The target is GTP-dependent dephospho-CoA kinase from Thermoprotei.

Target sequence: MRTHLKLREELREACRIPLGVAIYREPREAVLLIRELIQAVRPPMLISVGDFVTANLWHSGLRPDIAIVDLRVMRRASERDVRGMLGKGYVVLRCVNPPGTLTQDAITRVKDAVRAAEEGSRALLIVEGEEDLLALPAIAFAPDRSIVVYGLWLGAAVAVICHPYVKRGVKRFMREGFTEA

Starting minibinder sequence: DDDDEDEEELKKMFKAIKKLHKEYKKVSSKSSKKKKIAFYIINAASGLNFFFKTGGKDPEIIDEINEIEKEIQ

Structure prediction before any mutation:
Amino acid sequence: MRTHLKLREELREACRIPLGVAIYREPREAVLLIRELIQAVRPPMLISVGDFVTANLWHSGLRPDIAIVDLRVMRRASERDVRGMLGKGYVVLRCVNPPGTLTQDAITRVKDAVRAAEEGSRALLIVEGEEDLLALPAIAFAPDRSIVVYGLWLGAAVAVICHPYVKRGVKRFMREGFTEA
Amino acid sequence: DDDDEDEEELKKMFKAIKKLHKEYKKVSSKSSKKKKIAFYIINAASGLNFFFKTGGKDPEIIDEINEIEKEIQ
Repeated sequence: MRTHLKLREELREACRIPLGVAIYREPREAVLLIRELIQAVRPPMLISVGDFVTANLWHSGLRPDIAIVDLRVMRRASERDVRGMLGKGYVVLRCVNPPGTLTQDAITRVKDAVRAAEEGSRALLIVEGEEDLLALPAIAFAPDRSIVVYGLWLGAAVAVICHPYVKRGVKRFMREGFTEA
Repeated sequence: DDDDEDEEELKKMFKAIKKLHKEYKKVSSKSSKKKKIAFYIINAASGLNFFFKTGGKDPEIIDEINEIEKEIQ
């Protein structure tokens, strides 16, 4: 936990730029487009980041190989409730990731989740803190052509095809967009 | 530092977008291949825009990428 990375403040606004295909649709329509993307790409791994995105995929019948969530929306009887995934054959992993940071603990757990998924398991990574920035290691460490789906603050979904060029850029951003805390 | 290497990689990504855009124009509008190509173009263009903006640079390449994205929506 000695490498506690904090996102450079001057980059916060720019991080609203989607890393991949932005889907500005209602959740049901967004899921339909995500299904089209999956069918077109045939990804080796599907990763969801965020309670809202994960819940919408889950309730539509899509089963991510890895789901990264914080479970903060428990008290809203809503589309964000992913607790129903517990006990459905997901290996449960946990990490600590304070807001605006990327901890070594979180990075290691994302790598563990990818490893488990490559071995044929499904992984649920429960984050104490904020899971938003974990989309970065998810993209960086996922197998080539995997799809990572995450949400923007306006309810849009973003689906990233983890092409080698994109993964390289994300790895660079993880090195240069953060400072040690 | 890897500034020259990063610039070369971003130029390769831009070249790939332009090549995919040419292929996109040749393929039938009803083909599932056309939709797949569009997904890859949008994905790469968005990533490129993100990397330029977060790197503190704003080269003329972004304008050309924006035009391509408008064409394919």

None of these binders has been made or assayed; every structure and every effect on binding is a computed prediction.

## Design 1: Ser46→His

We begin in the binder's second helix with Ser46→His, and predicted binding is far weaker. The serine rests against target Gly20 and hydrogen bonds to its backbone. Histidine does both of those things too, so the contacts alone don't explain the loss. Perhaps a rigid ring is hard to accommodate so close to the target's main chain. We keep the starting design.

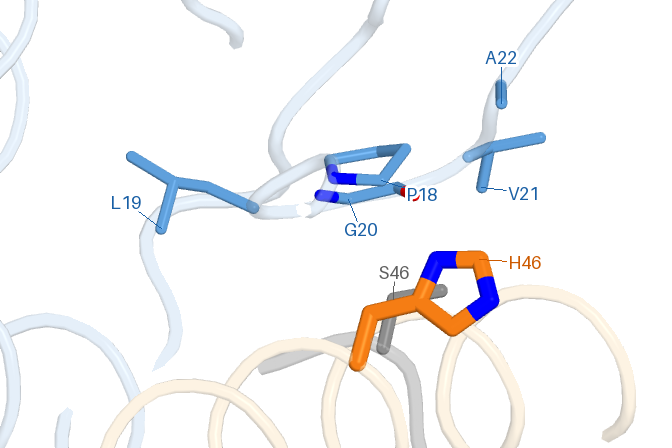
Ser46→His beside target Pro18, Gly20 and Val21, with the old side chain in gray, the new one in orange and the target's residues in blue. The close-ups each come from a single predicted structure, whose polar contacts are dashed; some don't hold up in repeat predictions, and the text doesn't count them.

## Design 2: Thr54→Ala

Farther along that helix, Thr54→Ala makes predicted binding stronger. Threonine touches target Ala14 and Phe173, while alanine reaches only Phe173. But notice that binder Phe50 now picks up Ala14, and binder Ala16 meets target Tyr165. The smaller side chain may let the binder settle more snugly. This becomes the best design so far.

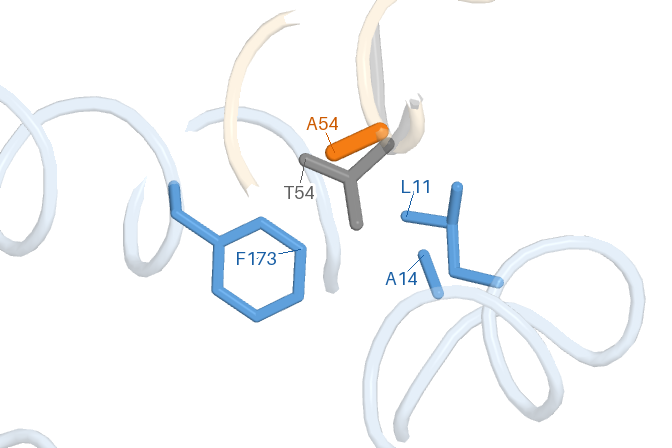
Thr54→Ala with target Leu11, Ala14 and Phe173.

## Design 3: Asp6→Gln

In the first helix, Asp6→Gln leaves predicted binding about the same. Aspartate forms a salt bridge with target Arg172, but it also sits near the negative charge of target Glu176. Neutral glutamine still touches Arg172 and gives up both the attraction and the repulsion, which plausibly cancel. The best design so far is unchanged.

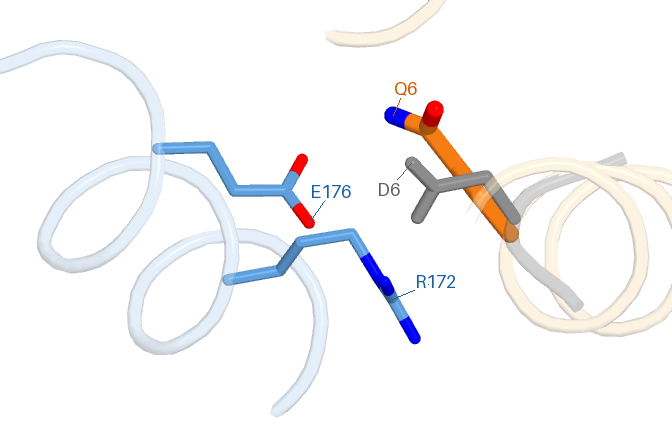
Asp6→Gln near target Arg172 and Glu176.

## Design 4: Tyr40→Trp/Lys53→Arg

With Tyr40→Trp/Lys53→Arg, both in the second helix, predicted binding is much weaker. Beforehand, the tyrosine lies against target Ile161 and His163, and the lysine against target Ile17. Afterward, the binder can't be placed reliably, so we have no new contacts to read. Either larger side chain might crowd its site, but we can't separate their effects. We keep neither.

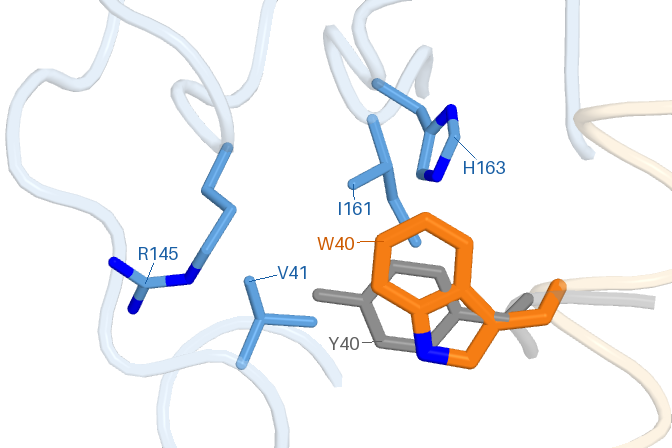
Tyr40→Trp among target Val41, Arg145, Ile161 and His163.

## Design 5: Phe39→Glu/Phe50→Met

Staying on this helix, we try Phe39→Glu/Phe50→Met and get far weaker predicted binding. Binder Phe39 normally covers target Leu33, Glu36, Leu37 and Ala40, while binder Phe50 nestles among target Ala14, Cys15, Ile17, Leu19 and Phe173. No dependable model of the new complex emerges. Glutamate would bring a charge to a greasy patch beside another acid, and methionine would replace a flat ring with a flexible chain. Either could hurt, and both phenylalanines stay.

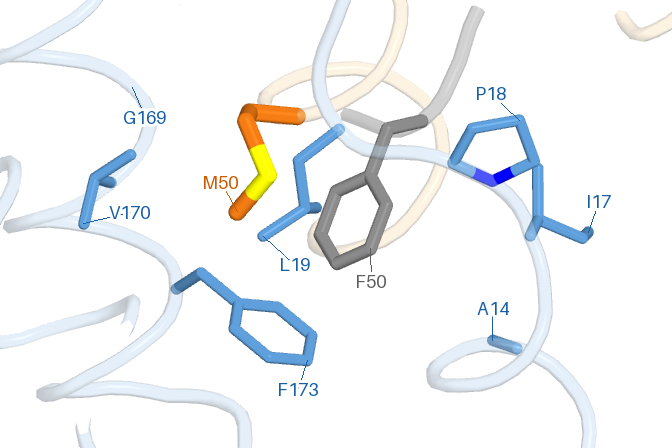
Phe50→Met with target Ala14, Ile17, Leu19 and Phe173.

## Design 6: Phe51→Tyr

Next comes Phe51→Tyr, also in the second helix, and predicted binding turns much weaker. Phenylalanine sits against target Leu19, Gly169 and Val170. Tyrosine keeps Gly169 and gains a hydrogen bond to target Arg172, but leaves Leu19 and Val170, and binder Phe50 loses target Cys15. The hydroxyl probably draws the ring out of its nonpolar seat, at a cost the new bond can't repay. We set it aside.

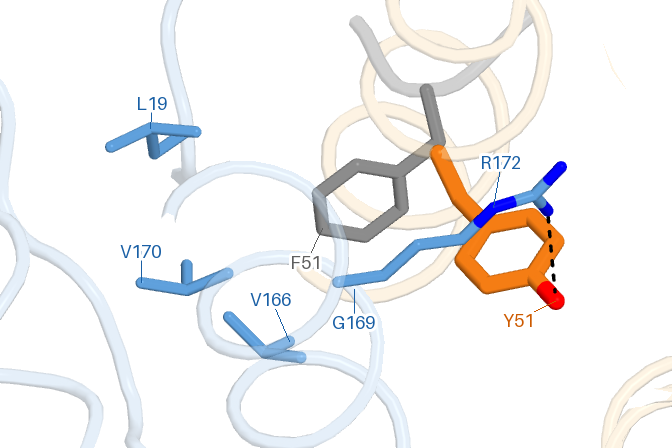
Phe51→Tyr beside target Leu19, Gly169, Val170 and Arg172.

## Design 7: Asp6→Gln/Ser46→Asn

Now take Asp6→Gln/Ser46→Asn, for which predicted binding is stronger. Glutamine again touches target Arg172 without a salt bridge. Asparagine preserves serine's hydrogen bond to the backbone of target Gly20 and also reaches target Pro18. Binder Phe51 adds target Val166, as it does with Asp6→Gln alone.

Since that substitution by itself makes little difference, the gain probably comes from the asparagine, or from the pairing. It seems to offer extra reach without histidine's bulk. We carry both forward.

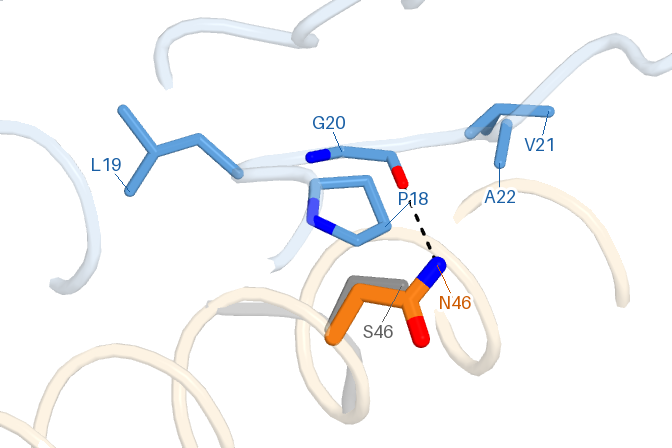
Ser46→Asn alongside target Pro18, Leu19, Gly20 and Val21.

## Design 8: Phe50→Trp/Phe51→Tyr

Changing two neighbors, Phe50→Trp/Phe51→Tyr, gives far weaker predicted binding. The original rings share target Leu19 and together span the surface from target Ala14 to Val166. With their replacements, the binder's position is uncertain. The tyrosine is damaging alone in Design 6 and could account for this, so we can't judge the tryptophan separately. The pair is dropped.

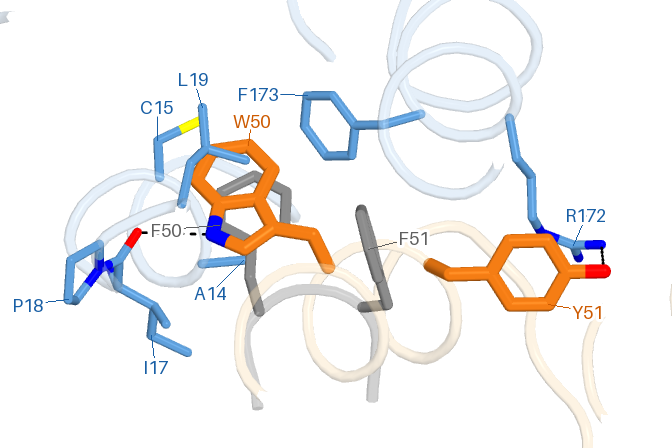
Phe50→Trp/Phe51→Tyr with target Ala14, Ile17, Leu19, Arg172 and Phe173.

## Design 9: Lys57→Gly

In the loop after the second helix, Lys57→Gly yields stronger predicted binding. Neither residue makes lasting contact with the target, and elsewhere binder Gln6 merely loses touch with target Arg172, so the contacts offer no explanation. Glycine can adopt backbone angles that other residues find difficult and might ease the turn, though that is a guess. This is now the best design so far.

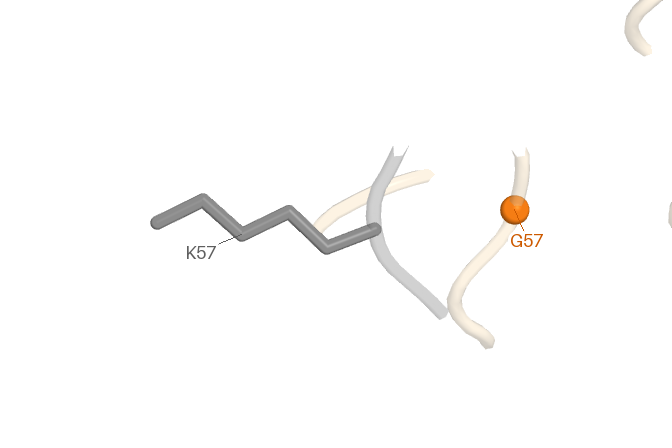
Lys57→Gly, with the old binder overlaid on the new pose and no target residue near enough to draw.

## Design 10: Met13→Phe

Back in the first helix we have Met13→Phe, and predicted binding is much weaker. Both side chains lean on target Tyr165. What changes is the arrangement around target Arg172, which loses its salt bridge to binder Glu5 and regains contact with binder Gln6. The stiffer ring may nudge the helix out of place where methionine can adapt. We retain methionine.

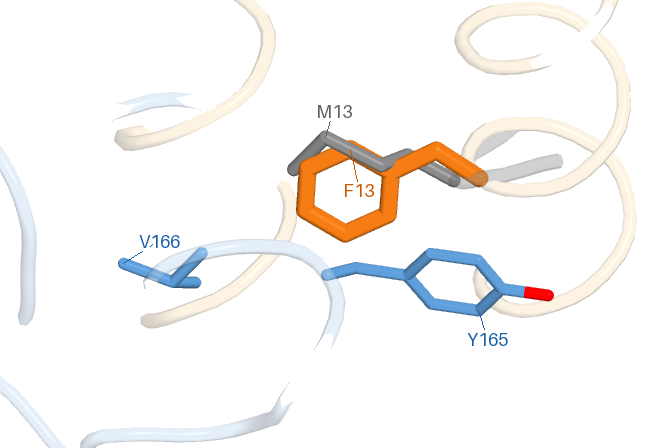
Met13→Phe next to target Tyr165 and Val166.

## Design 11: Phe51→Tyr

What does Phe51→Tyr do in the updated binder? Predicted binding is again far weaker. Here phenylalanine contacts target Leu19, Val166, Gly169 and Val170, whereas the tyrosine version finds no convincing placement. Seeing the same loss in two backgrounds suggests that this nonpolar site has little tolerance for a hydroxyl. Phenylalanine stays.

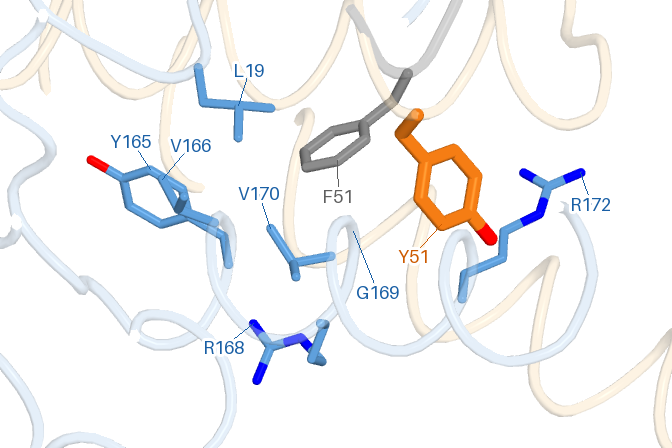
Phe51→Tyr among target Leu19, Val166, Gly169 and Val170.

## Design 12: Asp2→Ser/Ile72→Ala

Near the two ends of the binder, Asp2→Ser/Ile72→Ala makes predicted binding weaker. Binder Asp2 has a backbone hydrogen bond with target Arg172, despite lying near the like charge of target Glu176. Serine only grazes those two, and binder Glu9 loses its close packing with target Arg168. Position 72, in the third helix, stays off the interface either way, although alanine could loosen the binder's own fold. We can't assign the loss to one substitution, and we take neither.

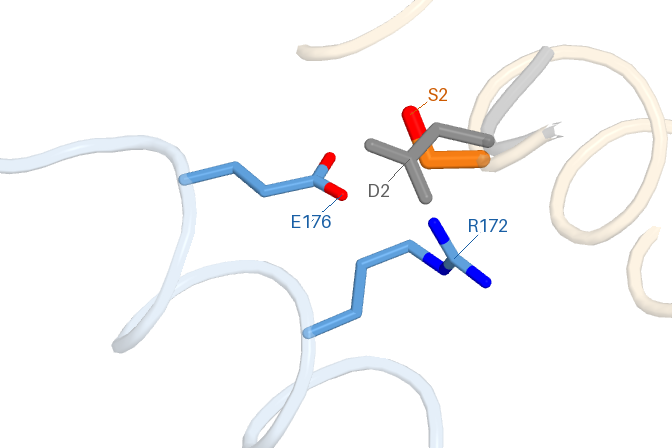
Asp2→Ser near target Arg172 and Glu176.

## Design 13: Lys12→Glu/Met13→Phe

For Lys12→Glu/Met13→Phe, in the first helix, predicted binding comes out far weaker. The lysine has no consistent partner on the target, and glutamate just brushes target Tyr165. Phenylalanine lies against that tyrosine, as methionine does. Added contacts from binder Gln6 to target Arg172 and from binder Lys35 to target Glu36 don't compensate. Met13→Phe alone causes a large loss, so it is the likely cause here. Both are discarded.

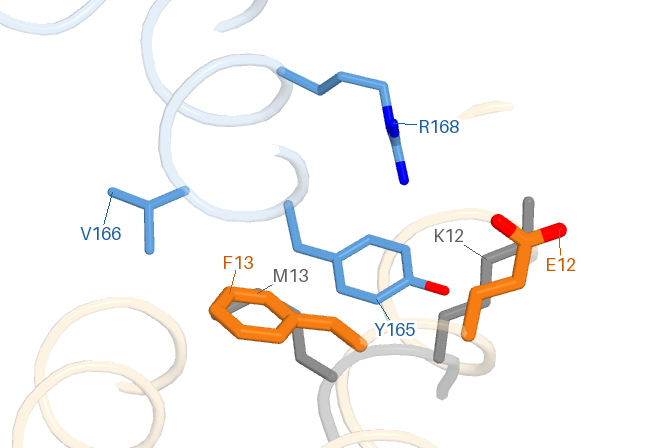
Lys12→Glu/Met13→Phe with target Tyr165, Val166 and Arg168.

## Design 14: Phe50→Leu

Returning to the second helix, Phe50→Leu leaves predicted binding much weaker. The ring ordinarily bridges target Ala14, Cys15, Ile17, Leu19 and Phe173, and with leucine the modelled complex is too uncertain to interpret. Because this is a single substitution, we can infer that being hydrophobic isn't enough here; the ring's size and flat shape probably matter. We keep phenylalanine.

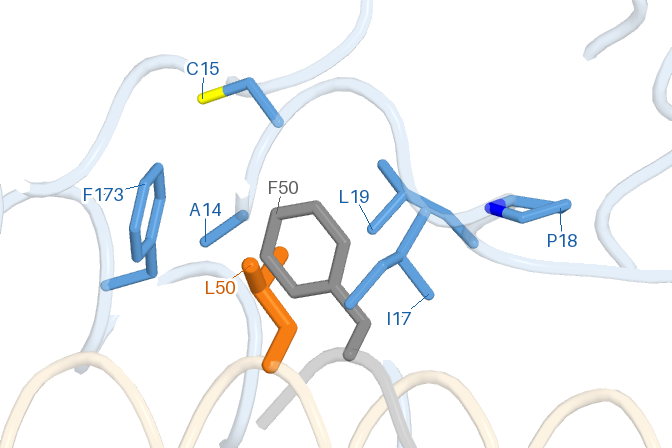
Phe50→Leu among target Ala14, Cys15, Ile17, Leu19 and Phe173.

## Design 15: Asn49→Leu

One residue earlier, Asn49→Leu brings essentially no change in predicted binding. Both side chains only skim target Ile17, which suggests that this position is too peripheral for a greasier residue to help. Asparagine remains.

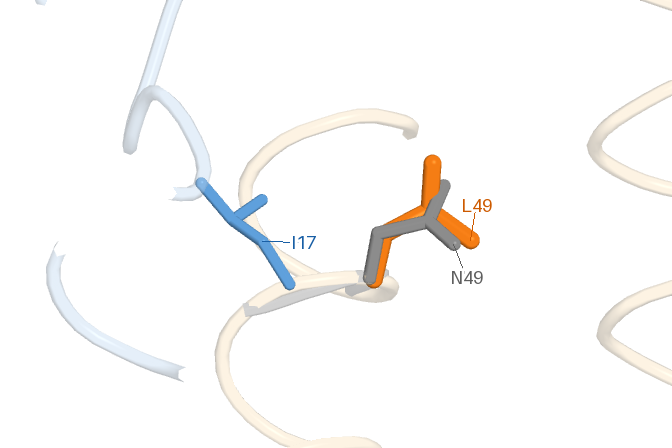
Asn49→Leu beside target Ile17.

## What the predictions favor

The best design overall is Design 9, which carries Asp6→Gln/Ser46→Asn/Thr54→Ala/Lys57→Gly. Its predicted binding is far stronger than that of the starting design, and its interface is modelled with confidence.

Final binder sequence: DDDDEQEEELKKMFKAIKKLHKEYKKVSSKSSKKKKIAFYIINAANGLNFFFKAGGGDPEIIDEINEIEKEIQ

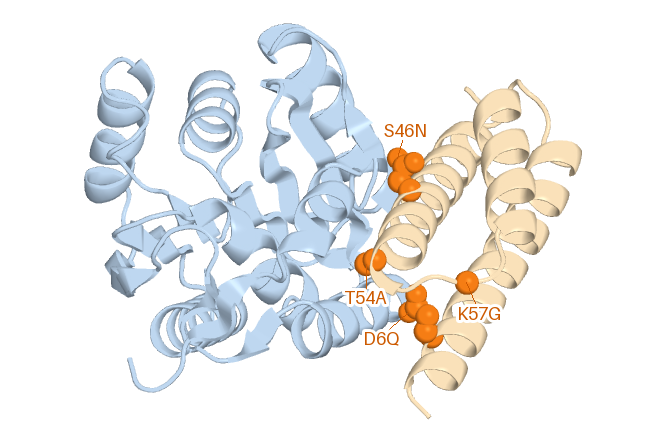
The final complex, with the target in pale blue, the binder in pale orange and side chains that differ from the start as orange spheres.

So what does this target want? The predictions favor a helix that lays phenylalanines at binder positions 39, 50 and 51 onto largely nonpolar patches, with the clearest evidence for 50 and 51. Binder Tyr40 and Ile42 extend that packing, while binder Asn43 and Asn46 hydrogen bond to the target's backbone at Ile161 and Gly20. Small residues are favored around the helix's end: alanine at 54 and glycine at 57.

On the first helix, the predictions favor flexible Met13 against target Tyr165, with binder Glu5 and Glu9 pairing with target Arg172 and Arg168. They advise against histidine at binder position 46, phenylalanine at 13, leucine at 50 and tyrosine at 51, where even an added hydrogen bond fails to make up for a poorer nonpolar fit.